# Side-chain variants of a minibinder against a DUF6894 domain-containing protein

The target was a DUF6894 domain-containing protein from Bradyrhizobium.

Target sequence: MPRYYFDLCDDNGVARDEEGLELSSARAVQAEAAKSVADMAREGVMSAPSAGARQKMAIDVRDAGGPVMQVTFSFSIEIFNPRSQ

Starting binder sequence: SPGRRKKAAELAELLTAQLRRAPGDIPGVEVRGRLEYYGDRSILYIDVRLSPTTYVAFEIDVDIYRLN

All structures were predicted, and every change in binding was computed from them rather than measured.

## Round 1

Mutating the binder from I to V at position 60 left predicted binding unchanged. I60, in the binder's third strand, lay against target F73, and valine kept that contact. The extra carbon of isoleucine appeared dispensable, but removing it offered no advantage, so the starting design remained the parent.

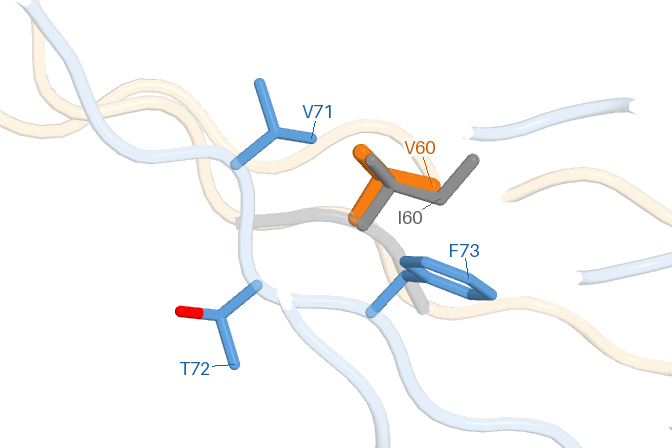
I to V at position 60 beside target V71, T72 and F73, with the old side chain in gray, the new one in orange and target residues in blue. Here and below, any dashes link polar atoms that lie close in one sampled model; the text counts only contacts that most of the models share.

## Round 2

With L to E at position 15, predicted affinity was far lower than the parent's. L15, in the first helix, had rested on the target's helical residues A34 and V37. The variant could not be placed reliably on the target, so its contacts were unknown. A likely cause was the cost of burying a charged carboxylate against two nonpolar side chains. The mutation was discarded.

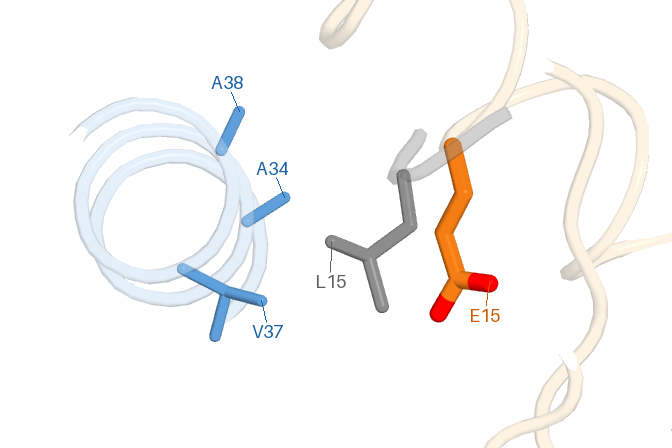
L to E at position 15, with the variant superimposed on the parent's pose near target A34, V37 and A38.

## Round 3

T to V at position 54 was predicted to be neutral. Both side chains, in the third strand, only grazed target I77, E78 and I79. Exchanging a hydroxyl for a methyl group probably mattered little at so marginal a contact, and the parent was retained.

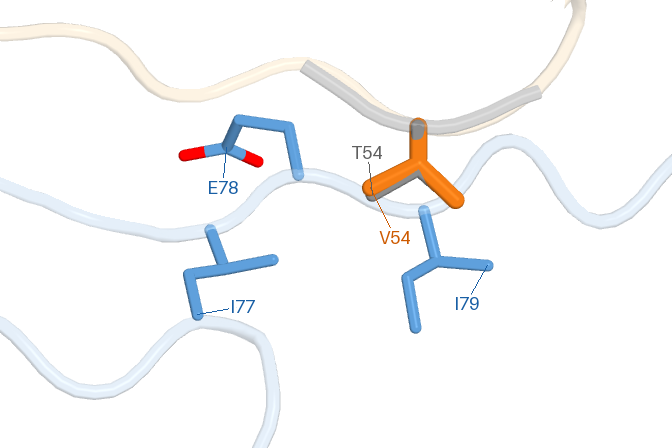
T to V at position 54 alongside target I77, E78 and I79.

## Round 4

Predicted binding was unchanged by K to D at position 7, which was not carried forward. This first-helix residue made a backbone hydrogen bond to target Q30 before and after, which may explain why charge reversal was tolerated. Elsewhere, binder Y65 lost its packing against target Q70 without evident cost.

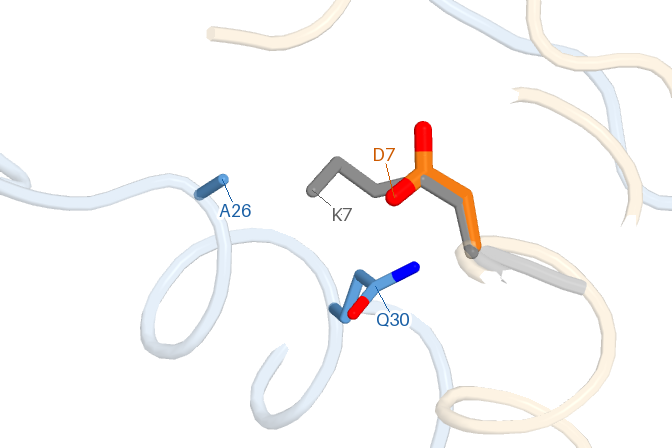
K to D at position 7 near target A26 and Q30.

## Round 5

The variant with L to V at position 15 scored level with the parent and was set aside. Valine still met target A34 but no longer reached V37. Taken with the glutamate result, this suggested that nonpolar character mattered more here than the full length of leucine.

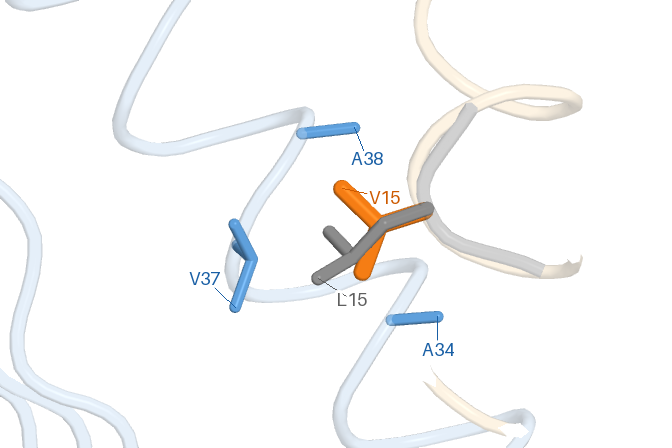
L to V at position 15 facing target A34, V37 and A38.

## Round 6

L to M at position 50 made no appreciable difference to predicted affinity. L50, in the second strand, had only brushed target V45, and methionine found no consistent partner on the target. There was apparently little interaction to lose, and leucine stayed.

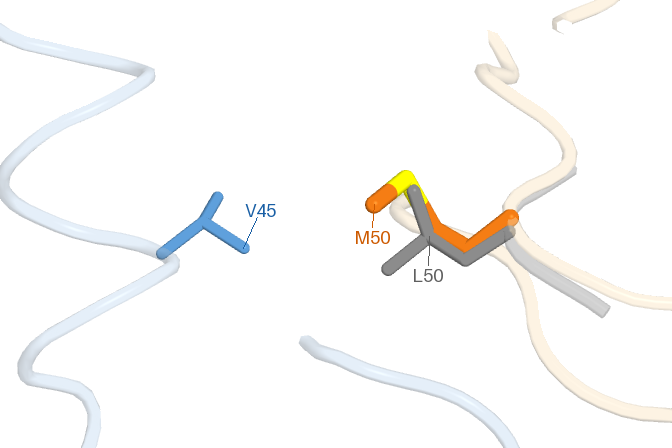
L to M at position 50, shown with target V45.

## Round 7

V to L at position 62 improved predicted binding. In the third strand, valine had scarcely reached target Q70 and V71, whereas leucine packed against V71. The longer side chain plausibly closed a gap beside this nonpolar strand residue. Binder F58 also gained contact with target F73, while binder L14 lost contact with target A31. This variant became the parent.

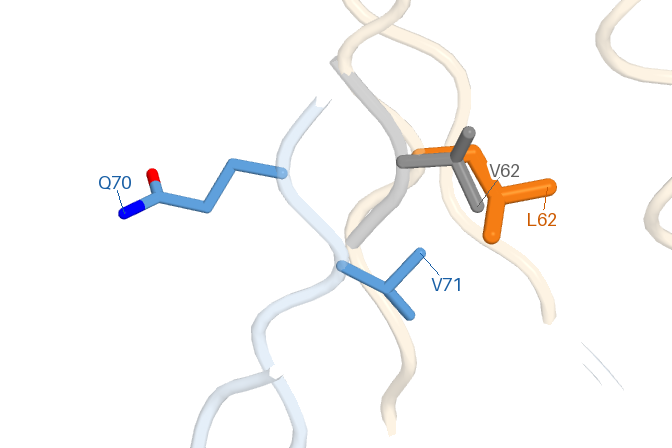
V to L at position 62 next to target Q70 and V71.

## Round 8

F to V at position 58 was predicted to be deleterious. From the third strand, the phenylalanine ring had spanned A41 on the target's helix and F73 and F75 on its strand. Valine retained only F75, probably leaving this hydrophobic space underfilled. Binder L14 regained target A31, and binder T53 lost its packing against target P82. The parent kept F58.

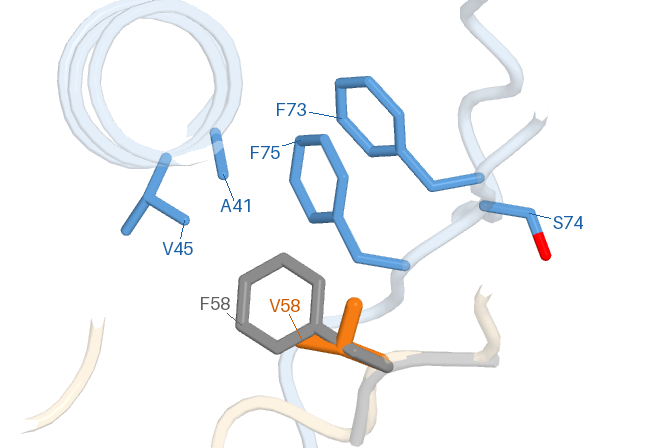
F to V at position 58 among target A41, V45, F73, S74 and F75.

## Round 9

After D to L at position 63 of the binder, predicted affinity was about the same. Either residue joined the third strand to target Q70 through a main-chain hydrogen bond, which needs no particular side chain. Packing was lost between binder I64 and target M69 and between binder Y65 and target Q70. The mutation was not adopted.

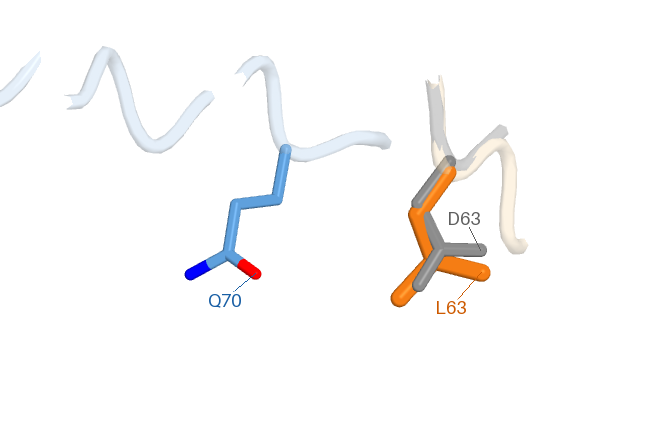
D to L at binder position 63 opposite target Q70.

## Round 10

Two mutations, L to F at position 19 and A to P at position 57, together gave a higher predicted affinity. In the first helix, L19 had touched only target A38, while phenylalanine covered V37, A38 and A41, a patch whose small alanines could leave room for a ring. In the third strand, proline, which has no amide hydrogen, gave up alanine's main-chain hydrogen bond to target S76 and leaned on E78 instead.

Packing also disappeared between binder Q18, T53 and L62 and target A38, P82 and V71, respectively. Wider nonpolar coverage was a plausible source of the gain, but neither mutation was tested alone, so neither could be credited. Both passed into the new parent.

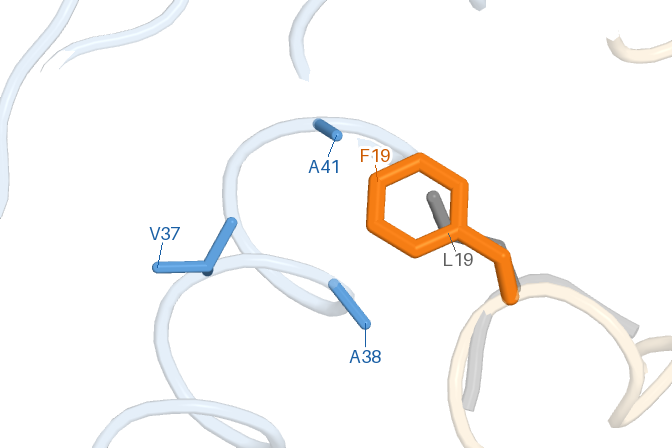
L to F at position 19 against target V37, A38 and A41.

## Round 11

Combining L to F at position 14 with I to M at position 60 left predicted binding unchanged. In the first helix, F14 added target R27 and A31 to leucine's contact with Q30, and in the third strand M60 reached target V37 as well as F73. Binder L11 and L62 also picked up target M69 and V71, respectively. The contacts did not explain why this broader packing brought no benefit, and the parent stood.

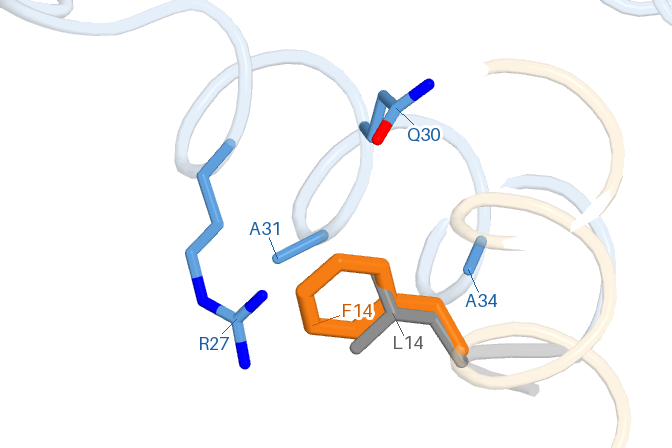
L to F at position 14 near target R27, Q30, A31 and A34.

## Round 12

Y to L at position 55 was predicted to be neutral and was not kept. Tyrosine, in the third strand, had lain against target E78 and F80. Leucine lost that packing but preserved the main-chain hydrogen bond with E78, suggesting that the ring contributed little.

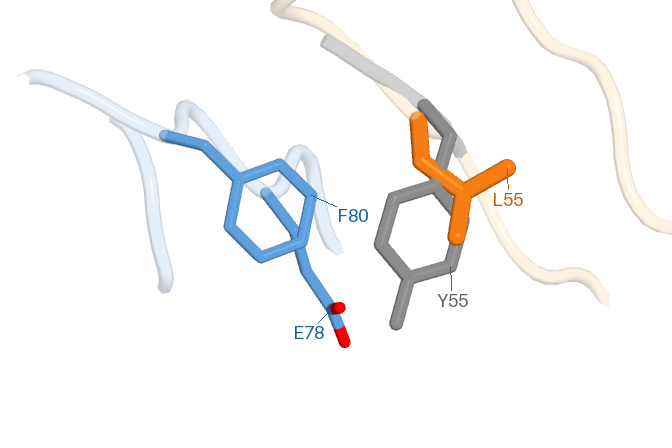
Y to L at position 55 beside target E78 and F80.

## Round 13

Predicted affinity held steady with E to N at position 59. Both residues paired with target S74 through the backbone of the third strand, so glutamate's charge and length seemed unimportant. The parent was retained.

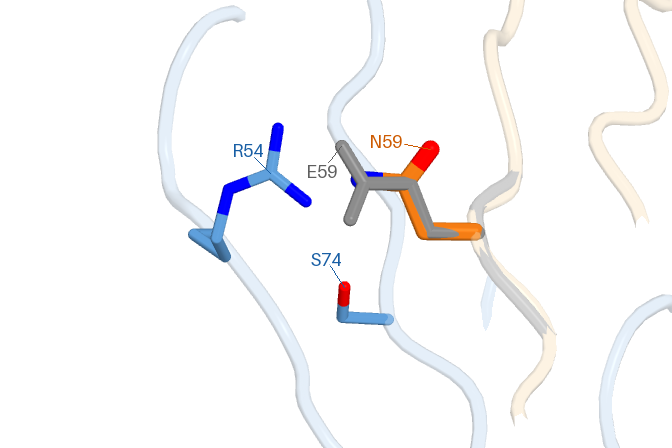
E to N at position 59, shown with target R54 and S74.

## Round 14

Q to R at position 18 scored neither above nor below the parent and was dropped. Like glutamine, arginine extended from the first helix to target A34 and K35, presumably using the aliphatic stem both possess. It formed no new salt bridge, and renewed packing of binder L62 against target V71 gave no net gain.

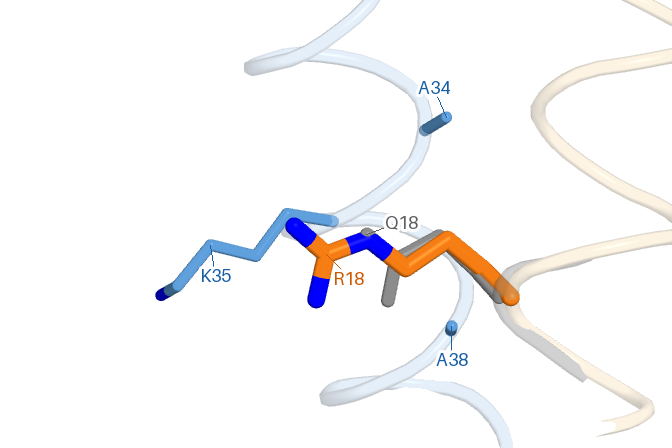
Q to R at position 18 near target A34, K35 and A38.

## Round 15

On its own, L to F at position 14 left predicted binding unchanged. The ring again reached target R27 and A31 in addition to Q30. This made it unlikely that M60 had masked a benefit in round 11, and suggested that covering this partly polar stretch of the target's helix was worth little. L14 was retained.

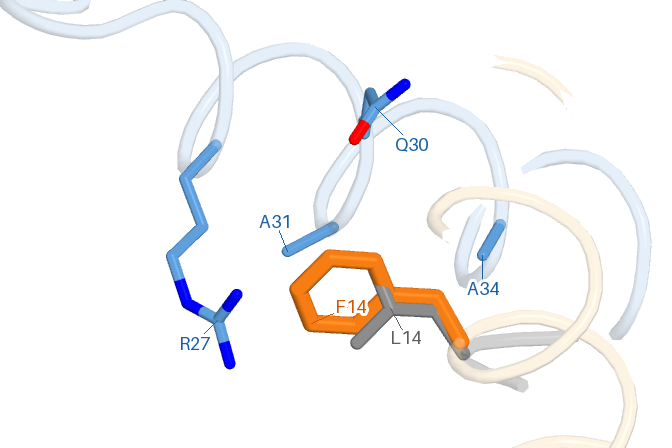
L to F at position 14 alongside target R27, Q30, A31 and A34.

## Round 16

The pair Y to L at position 55 and Y to F at position 65 was predicted to be neutral. L55 kept its main-chain bond to target E78 and this time also touched F80. In the loop after the third strand, F65 reproduced tyrosine's packing against target P67, V68, M69 and Q70 and its main-chain bond to V68, so the hydroxyl appeared unnecessary. Binder I64 lost contact with target M69. Neither mutation was carried forward.

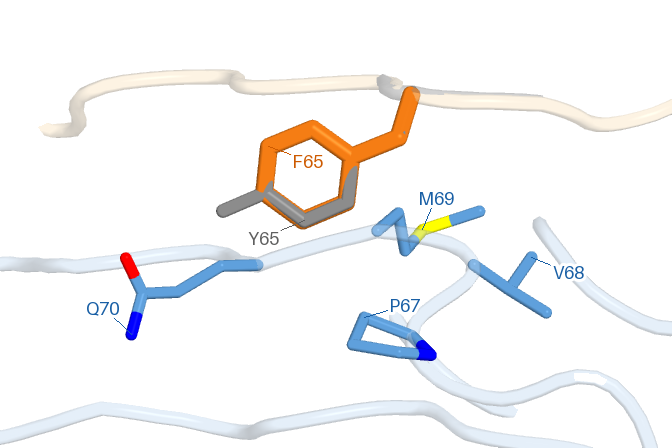
Y to F at position 65 beside target P67, V68, M69 and Q70.

## Round 17

P to F at position 23 was predicted to be beneficial. Proline, late in the first helix, had made no persistent contact with the target, whereas phenylalanine settled against target R42 and V45. An aromatic ring can lie along an arginine while shielding a neighbouring valine.

Salt bridges also formed between binder R21 and target D39 and between binder D25 and target R42, and binder L11 gained contact with target M69. The improvement may therefore have reflected both the new ring and a local adjustment once proline was removed. The variant became the parent.

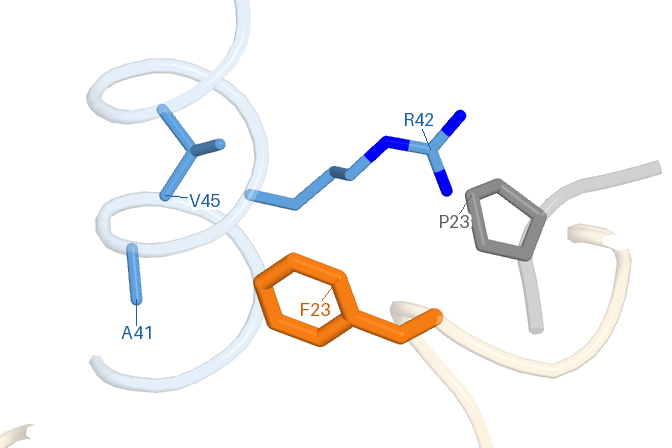
P to F at position 23, with the previous binder superimposed on the new pose near target A41, R42 and V45.

## Round 18

With Y to I at position 65, predicted affinity stayed close to the parent's. Isoleucine preserved the main-chain bond to target V68 and the packing against V68 and M69, but lost P67 and Q70, while binder L11 lost target M69. As with phenylalanine, keeping the central contacts seemed sufficient. The mutation was not adopted.

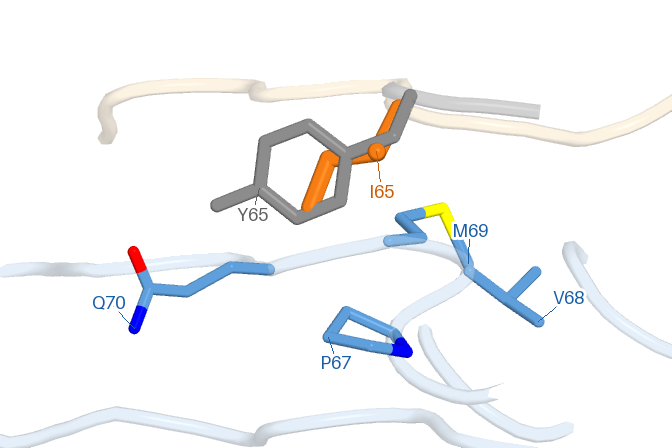
Y to I at position 65 beside target P67, V68, M69 and Q70.

## The final design and the target's preferences

The best design was the parent from round 17, carrying L to F at position 19, P to F at position 23, A to P at position 57 and V to L at position 62. Its predicted affinity was far higher than that of the starting design, and its interface was modelled with confidence.

Final binder sequence: SPGRRKKAAELAELLTAQFRRAFGDIPGVEVRGRLEYYGDRSILYIDVRLSPTTYVPFEIDLDIYRLN

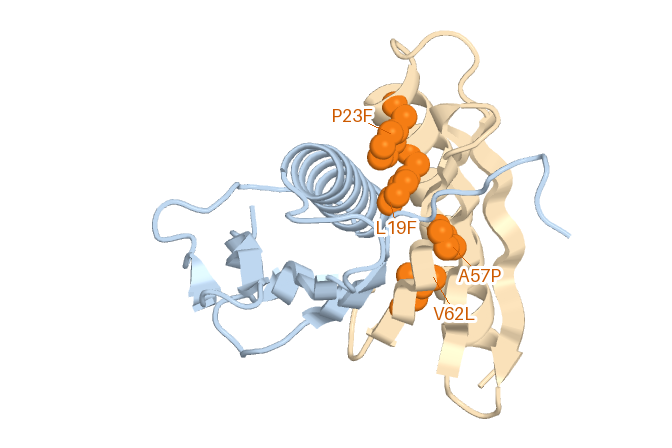
The whole final complex, with the target in pale blue, the binder in pale orange and side chains that differ from the start as orange spheres.

The predictions favored a binder that laid a helix along the target's helix and paired its backbone with the target between V68 and F80. On the binder's helix, they favored a nonpolar residue at position 15, where leucine or valine met target A34, and phenylalanine at position 23 against target R42 and V45, flanked by salt bridges from binder R21 and D25. Binder F19, over target V37, A38 and A41, was favored jointly with P57.

On the strand, the predictions favored a large hydrophobic side chain at position 58, where phenylalanine ultimately contacted target A41, V45, F73 and F75. Position 60 accepted isoleucine, valine or methionine against target F73. Leucine scored above valine at position 62, although its packing against target V71 did not persist in the final model. Positions 55, 59, 63 and 65 tolerated the replacements tried, all of which kept their main-chain hydrogen bonds.

Extra contact was not enough in itself, as position 14 showed. The changes to avoid, according to the predictions, were a negative charge at position 15 and a small side chain at position 58, both of which faced the target's hydrophobic surface.